# Shaping an antibody interface on a Rec domain

A phenylalanine sits among leucines on one helix of our target, a Rec domain from Haloarculaceae. Beside this hydrophobic patch lie a glycine-rich loop and a helix carrying several acidic side chains. The binder is an antibody Fv. Its structures and binding changes alike come from computation, not laboratory measurement.

Target sequence: MADTIAVLLVDEDTDVLELTQTFLELEDDTISVTTETSARDALDRLESESFDCVVSDYSMPSMSGIEFLQEVRDRVPGLPFFFFTGKDREEVETEAGDIEITGHVRKGTGTERYGELADEIRSAVERS

Starting binder: VH: QITLKESGPTLVKPTQTLTLTCTVSGFSLTEYDVHWIRQPPGKALEWLGVIGYKGKKHYNAAFMSRLTITKDNSKNQVVLTMNNMDPVDTATYYCARAGEGISGLEYWGQGTLVTVSS VL: DIQMTQSPSSLSASVGDRVTITCKASQDILLLLAWYQQKPGKAPKLLIYDASNRATGVPDRFSGSGYGTDFTFTISSLQPEDIATYFCQQSFPGVYTFGQGTKLEIK

A model of the two together, with the target as the first chain:
């Protein structure tokens, strides 16, 4: 019996959402992605639905990725949370300071990025 | 500044093996893929293959039986090896990297013309 | 492998004309389509990525559109410096493919 991994994917670019959803679901057919274009709508959805993981863009105009992470932690403590962003890990960690991030996968070229993201999601969900 | 530069022989005899080196600067091979593309004189661009940041490789099926791409992360070098060269393989060879967060190839080397003849 | 069919193979137009080039993919590639300009003796220059986004420094007379299998590249008002060969390229993960190119000339 295959368990579905419910992922909430947040990015204000609808093309990025569609691309990322498509490739995550292609990489792992147990992953089921729900997309939102704003952090606010994503928080509303977290209050009404259960998810195993959140994947978010870092650079969002209305609510920063760090602010969004803290709002998610307030609602669902311990929920796996990943940044999938153009910023490298060092930049994100510097800006985040001591705030705990489950993982970080840098946007880039090639199929390895989506495979890495899928693997990280599976590992984090299995540990929680 | 991001740069890529192809180097190697400009003349190769038929049946010989071509080895080209792409030397990169301004980015880490542990974080970015590098592609090889060629262009026969006056003809279309042909994608040859890619080596991923974790070392995974993909090759154009038309070339995969005689093509190998390797890299040395510490030397900032990506190496193309193509066996059994033929005059139809005469082309300008490029290495390239995609732009940040996109799949379009934004950064290209200047290219090196390789002529295959006796 | 994904085949890219680019049309036309050559094109002649006047300064100020609207120029349109198309690419068709043999399978769905979502928005993963780039357009390049190549002048003689030079490496290709990325103009459009992800079907419709202009690369940095590219004039706004260059645009792209499309999704899935059918893609269009447009120069809204042709300039003399736009003489070049134009290539589309799909970047669906795995194996990349270029179109055969369109040679653009000024009448």
């Amino acid at each position: 019996m295959a368990d579905t991994i419910a992922v909430l994917l947040v990015d204000e670019d609808t093309d990025v959402l569609e691309l990322t959803q498509t490739f995550l679901e292609l990489e792992d057919d147990t992953i089921s992605v729900t997309t939102e274009t704003s952090a606010r709508d994503a928080l509303d959805r977290l209050e009404s639905e259960s998810f195993d993981c959140v994947v978010s863009d870092y650079s969002m105009p209305s609510m920063s990725g760090i602010e969004f992470l803290q709002e998610v932690r307030d609602r669902v403590p311990g929920l796996p949370f990943f940044f999938f962003t153009g910023k490298d890990r060092e930049e994100v960690e510097t800006e985040a300071g001591d705030i705990e991030i489950t993982g970080h996968v840098r946007k880039g070229t090639g199929t390895e990025r989506y495979g890495e993201l899928a693997d990280e999601i599976r590992s984090a969900v299995e540990r929680s | 500044q991001i740069t890529l530069k192809e180097s190697g022989p400009t003349l190769v005899k038929p049946t010989q093996t071509l080895t080209l080196t792409c030397t990169v600067s301004g980015f880490s091979l542990t974080e970015y893929d590098v592609h090889w593309i060629r262009q026969p004189p006056g003809k279309a661009l042909e994608w040859l293959g890619v080596i991923g940041y974790k070392g995974k490789k993909h090759y154009n099926a038309a070339f995969m039986s005689r093509l190998t791409i390797t890299k040395d992360n510490s030397k900032n070098q990506v190496v193309l090896t193509m066996n059994n060269m033929d005059p139809v393989d005469t082309a300008t060879y490029y290495c390239a990297r995609a732009g940040e967060g996109i799949s379009g190839l934004e950064y290209w080397g200047q290219g090196t013309l390789v002529t295959v003849s006796s | 492998d994904i085949q890219m069919t680019q049309s036309p193979s050559s094109l002649s137009a006047s300064v100020g004309d609207r120029v349109t080039i198309t690419c068709k993919a043999s399978q769905d590639i979502l928005l993963l389509l780039a357009w390049y300009q190549q002048k003689p003796g030079k490496a290709p220059k990325l103009l459009i990525y992800d079907a419709s986004n202009r690369a940095t420094g590219v004039p706004d007379r260059f645009s792209g559109s499309g999704y899935g299998t059918d893609f269009t590249f447009t120069i809204s008002s042709l300039q003399p410096e736009d003489i070049a060969t134009y290539f589309c390229q799909q970047s669906f993960p795995g194996v990349y493919t270029f179109g055969q190119g369109t040679k653009l000339e000024i009448k």

Numbering is sequential along each chain. Initially, light-chain L30, L32, F92 and P93 surround that phenylalanine, target F23, while the heavy chain meets the target from R106 to E116.

## CDR-H2 and the acidic helix

Trial 1 makes the heavy-chain substitution K54R in CDR-H2, and predicted binding moves sharply upward. The lysine offers only a hydrogen bond from its backbone to target E112. Arginine keeps it, lies against target E112 and E116, and forms a salt bridge with D119. Both residues are positive, so the advantage probably comes from arginine's reach and broad guanidinium group. K54R is carried forward.

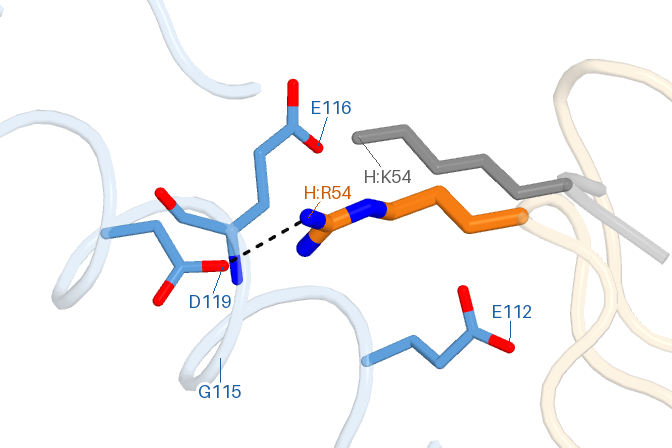
Heavy-chain K54R, with the old side chain gray, the new one orange, and target E112, G115, E116 and D119 blue. Only one of the repeated predictions is pictured each time, with dashes for its possible hydrogen bonds; some don't hold up in repeat predictions, and the text doesn't count them.

## Heavy-chain contacts around the target loop

Trial 2 pairs heavy-chain A98D and I102Y in CDR-H3. The sequence containing them is predicted to bind more tightly. Aspartate rests against target T109, as alanine does. Isoleucine only grazes target G108 and T109, whereas tyrosine reaches V16, L19, K107 and G108. The larger ring plausibly fills space between helix and loop, although this trial cannot divide the credit. Both substitutions stay.

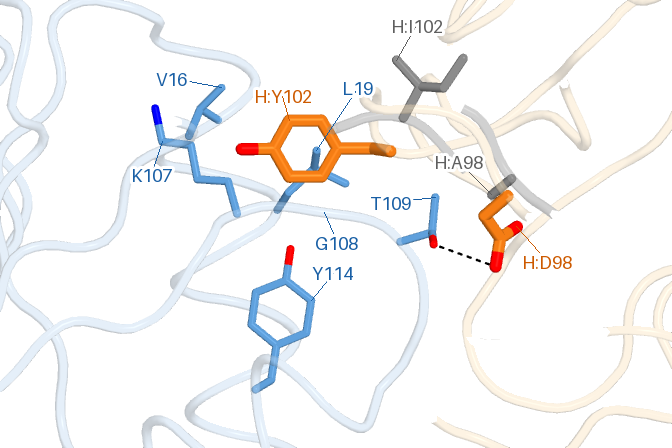
Heavy-chain A98D and I102Y with target V16, L19, K107, G108, T109 and Y114.

With heavy-chain R54I and Y102R in trial 3, modelled binding weakens greatly. Isoleucine still touches target E116 but cannot pair with D119. At heavy-chain position 102, arginine retains only the packing against target L19 and brings a positive charge near K107. Either change could be costly, and a new salt bridge from heavy-chain D98 to target R113 apparently fails to compensate. Neither is kept.

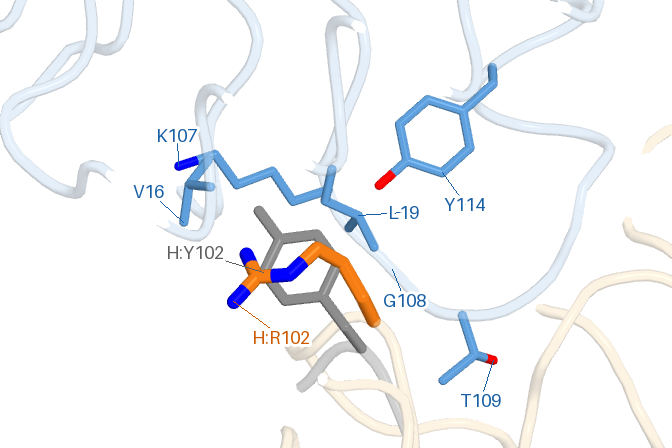
Heavy-chain Y102R with target V16, L19, K107, G108, T109 and Y114.

Trial 4 combines heavy-chain Y53R, in CDR-H2, with Y102S. Compared with the best design so far, the pair is predicted to reduce affinity substantially. Heavy-chain Y53 lies against target E112 and R113 and hydrogen-bonds to their backbones and to E116. Arginine pairs with target E116 and bonds to the H104 backbone, but approaches the positive R89. Serine trades the other tyrosine's packing for a hydrogen bond to target Y114. The binder also shifts position, suggesting that one or both rings help seat it. Both tyrosines remain.

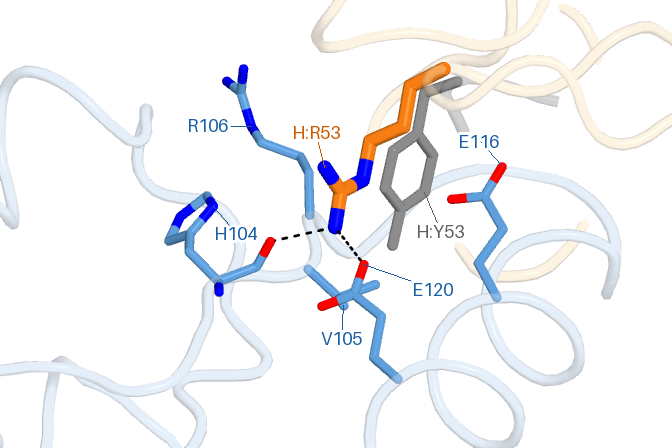
Heavy-chain Y53R, with the old binder overlaid on the new pose, near target H104, V105, R106, E116 and E120.

Trial 5 introduces heavy-chain Y32V, in CDR-H1, and Y53W. The modelled interface is much less stable. Valine loses the hydrogen bond to target R106. Tryptophan still covers target E112 and R113 but makes none of the tyrosine's hydrogen bonds. Polar contacts therefore seem to matter at one or both positions, and the pair is dropped.

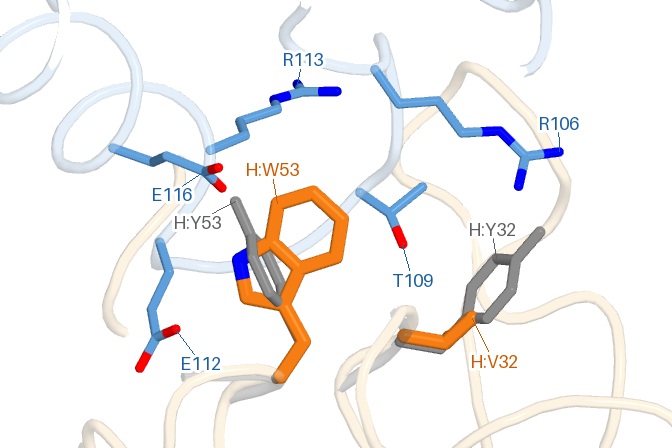
Heavy-chain Y32V and Y53W with target R106, T109, E112, R113 and E116.

## CDR-H2 and the light-chain loops

With trial 6's heavy-chain K56R in CDR-H2 and light-chain Y96W in CDR-L3, the binder is expected to bind less tightly. The lysine contacts target E112, while arginine forms salt bridges with E27, E112 and D119. Neither light-chain ring makes much target contact. Meanwhile, heavy-chain Y53 loses its packing against target E112, so disturbed neighbours may outweigh the added charge pairs. Neither substitution stays.

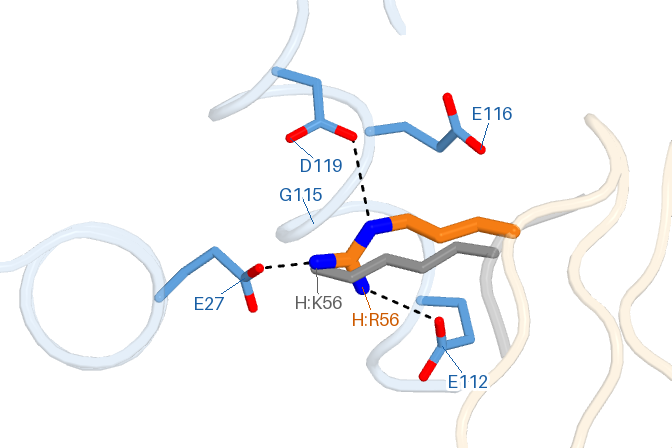
Heavy-chain K56R, with the old binder overlaid on the new pose, near target E27, E112, G115, E116 and D119.

Trial 7 makes light-chain L30F in CDR-L1, and predicted binding shows no clear movement. Leucine contacts target L19 and F23, and phenylalanine adds E18 and T22. However, light-chain L31 loses target D15, and light-chain L32 loses target F23. The larger ring seems to redistribute packing without improving it, and leucine remains.

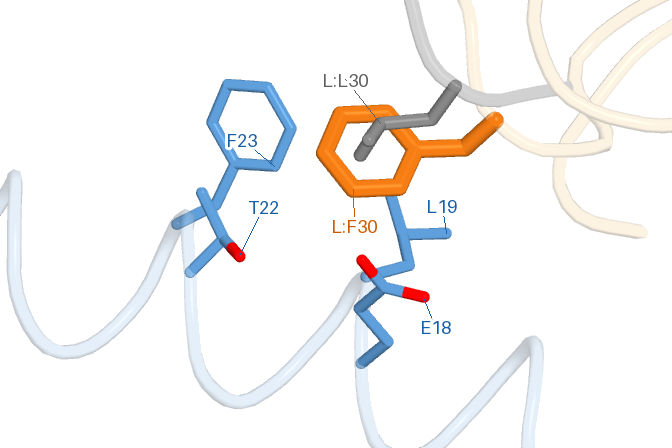
Light-chain L30F with target E18, L19, T22 and F23.

Trial 8 pairs heavy-chain H58R in CDR-H2 with light-chain G94H in CDR-L3. This sequence is predicted to bind far more tightly. Both original residues merely brush target T111. The arginine now lies against target E112 and forms a salt bridge with it. The new histidine contacts target F23 and T111 and hydrogen-bonds to E27 and T111. A positive charge suits the acidic helix, and a polar ring suits the border of the hydrophobic patch, so both may contribute. Both are carried forward.

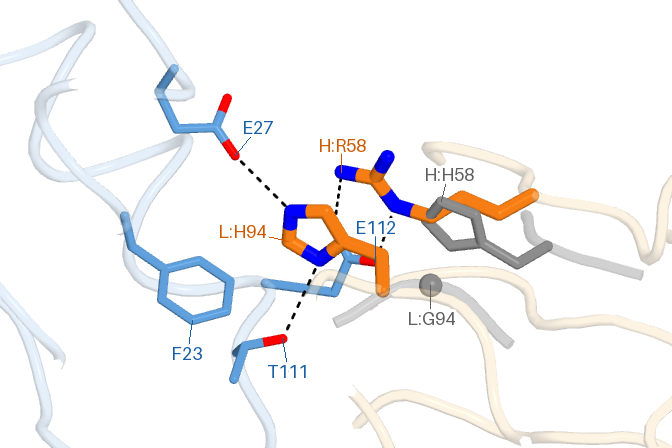
Heavy-chain H58R and light-chain G94H with target F23, E27, T111 and E112.

## CDR-H1 beside the acidic helix

With heavy-chain D33P in trial 9, predicted binding weakens. The aspartate sits against target E112 despite their shared negative charge. Proline removes that repulsion but hardly reaches the target, and heavy-chain R58 loses its salt bridge to target E112. Proline's constrained backbone may unsettle the surrounding contacts. The aspartate stays, a reminder to judge an awkward charge together with its neighbours.

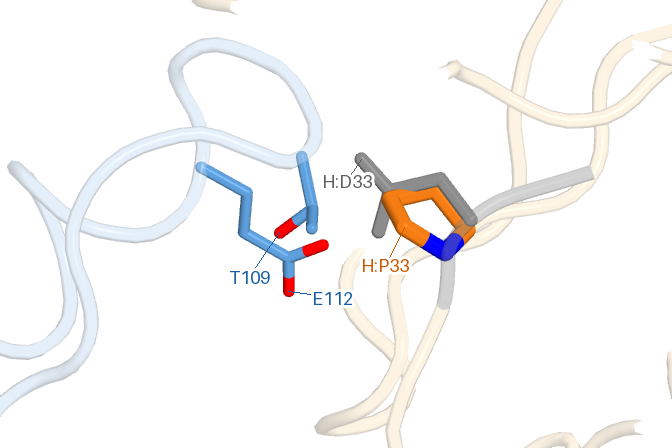
Heavy-chain D33P with target T109 and E112.

## The hydrophobic patch and its borders

Trial 10's heavy-chain Y102L, compared with the best design so far, is predicted to reduce affinity. Tyrosine here contacts target V16, L19, K107, G108 and Y114, while leucine keeps only L19 and Y114. The salt bridge from heavy-chain E100 to target R106 also disappears. Hydrophobicity alone appears insufficient, and the substitution is dropped.

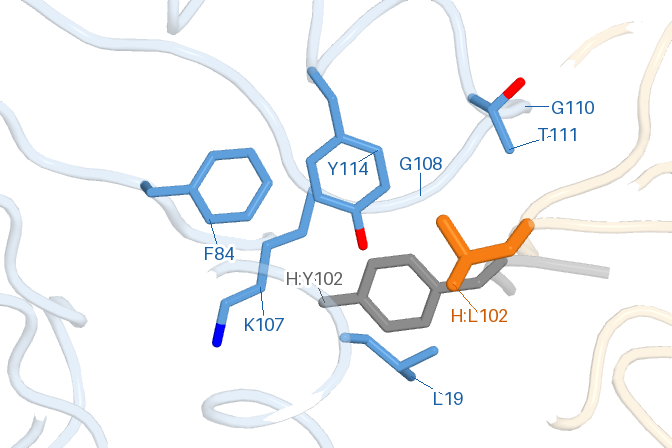
Heavy-chain Y102L with target L19, F84, K107, G108, G110, T111 and Y114.

After heavy-chain Y102E in trial 11, the modelled interface is less stable. Glutamate likewise keeps only the packing against target L19 and Y114, though it adds hydrogen bonds to Y114 and the G108 backbone. These single substitutions together suggest that the site prefers the breadth of the tyrosine ring, which is retained.

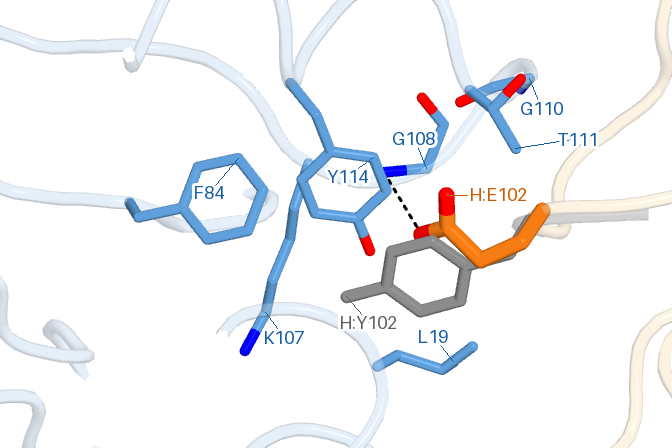
Heavy-chain Y102E with target L19, F84, K107, G108, G110, T111 and Y114.

Trial 12 combines heavy-chain Y102G with light-chain F92S in CDR-L3, and the binder is expected to bind much less tightly. Glycine gives up the tyrosine's packing. Serine only skims target F23, where phenylalanine covers T22, F23 and L26. Removing both rings probably leaves the patch poorly covered, although their separate costs are unknown. Neither substitution is kept.

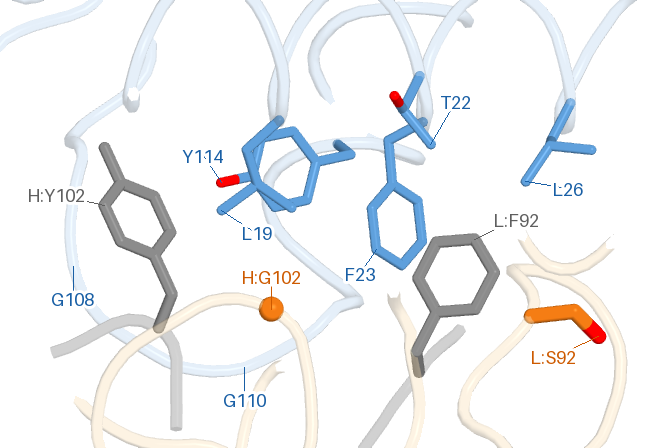
Heavy-chain Y102G and light-chain F92S with target L19, T22, F23, L26, G108, G110 and Y114.

Trial 13 makes light-chain L31F in CDR-L1 and V95P in CDR-L3, and predicted binding moves downward. Phenylalanine keeps leucine's contact with target D15 and adds L19. Neither valine nor proline touches the target consistently. These local contacts do not explain the decline, though heavy-chain Y53 losing its hydrogen bond to target E116 suggests an indirect effect. The pair is dropped.

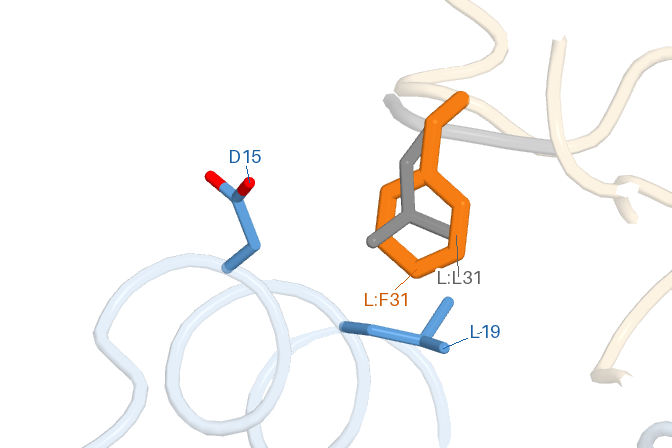
Light-chain L31F with target D15 and L19.

## CDR-H3 at the end of the strand

In trial 14, the sequence containing heavy-chain E100D is predicted to bind about as tightly as before. The shorter aspartate loses the salt bridge to target R106 but preserves the backbone-to-backbone hydrogen bond with T109. That salt bridge may therefore contribute little. Glutamate stays.

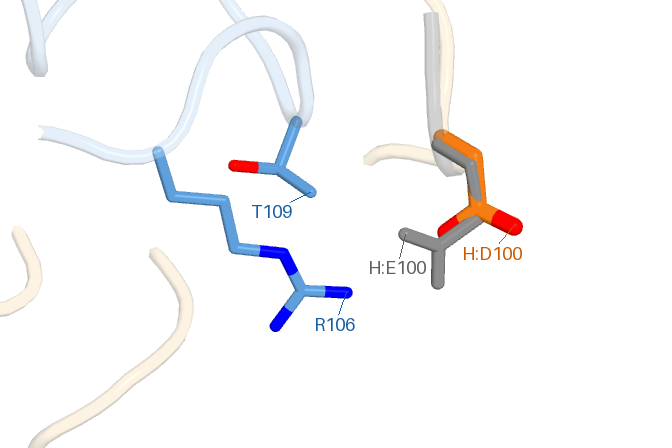
Heavy-chain E100D with target R106 and T109.

## The whole interface

The best design overall comes from trial 8 and is predicted to bind far more tightly than the start, with a confidently modelled interface. It carries heavy-chain K54R, H58R, A98D and I102Y, plus light-chain G94H.

Final binder: VH: QITLKESGPTLVKPTQTLTLTCTVSGFSLTEYDVHWIRQPPGKALEWLGVIGYRGKKRYNAAFMSRLTITKDNSKNQVVLTMNNMDPVDTATYYCARDGEGYSGLEYWGQGTLVTVSS VL: DIQMTQSPSSLSASVGDRVTITCKASQDILLLLAWYQQKPGKAPKLLIYDASNRATGVPDRFSGSGYGTDFTFTISSLQPEDIATYFCQQSFPHVYTFGQGTKLEIK

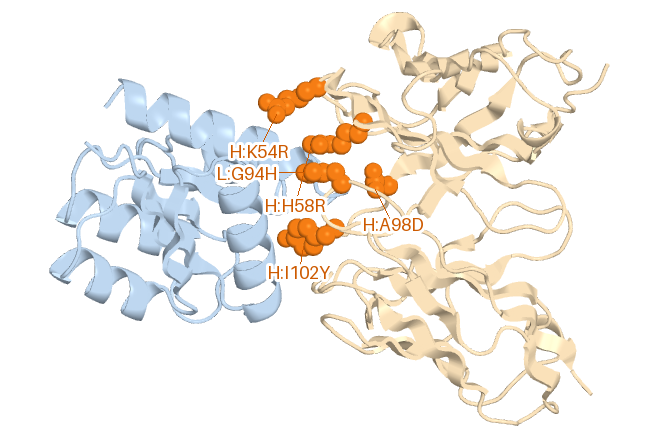
The final complex, with the target pale blue, the binder pale orange, and side chains that differ from the start as orange spheres.

Along the acidic helix, the predictions favor arginine at heavy-chain position 54, reaching target D119, beside a hydrogen-bonding tyrosine at heavy-chain 53. They also favor heavy-chain R58 facing target E112 and light-chain H94 facing target E27 and T111, though these are supported only as a pair. Between the loop and the hydrophobic patch, they prefer tyrosine at heavy-chain 102. Paired substitutions give more tentative support to light-chain F92 over target F23 and heavy-chain Y32 at target R106.

The predictions discourage replacing these rings with small or charged side chains, placing proline at heavy-chain 33, and adding contacts at the expense of those already made with target E112 and E116.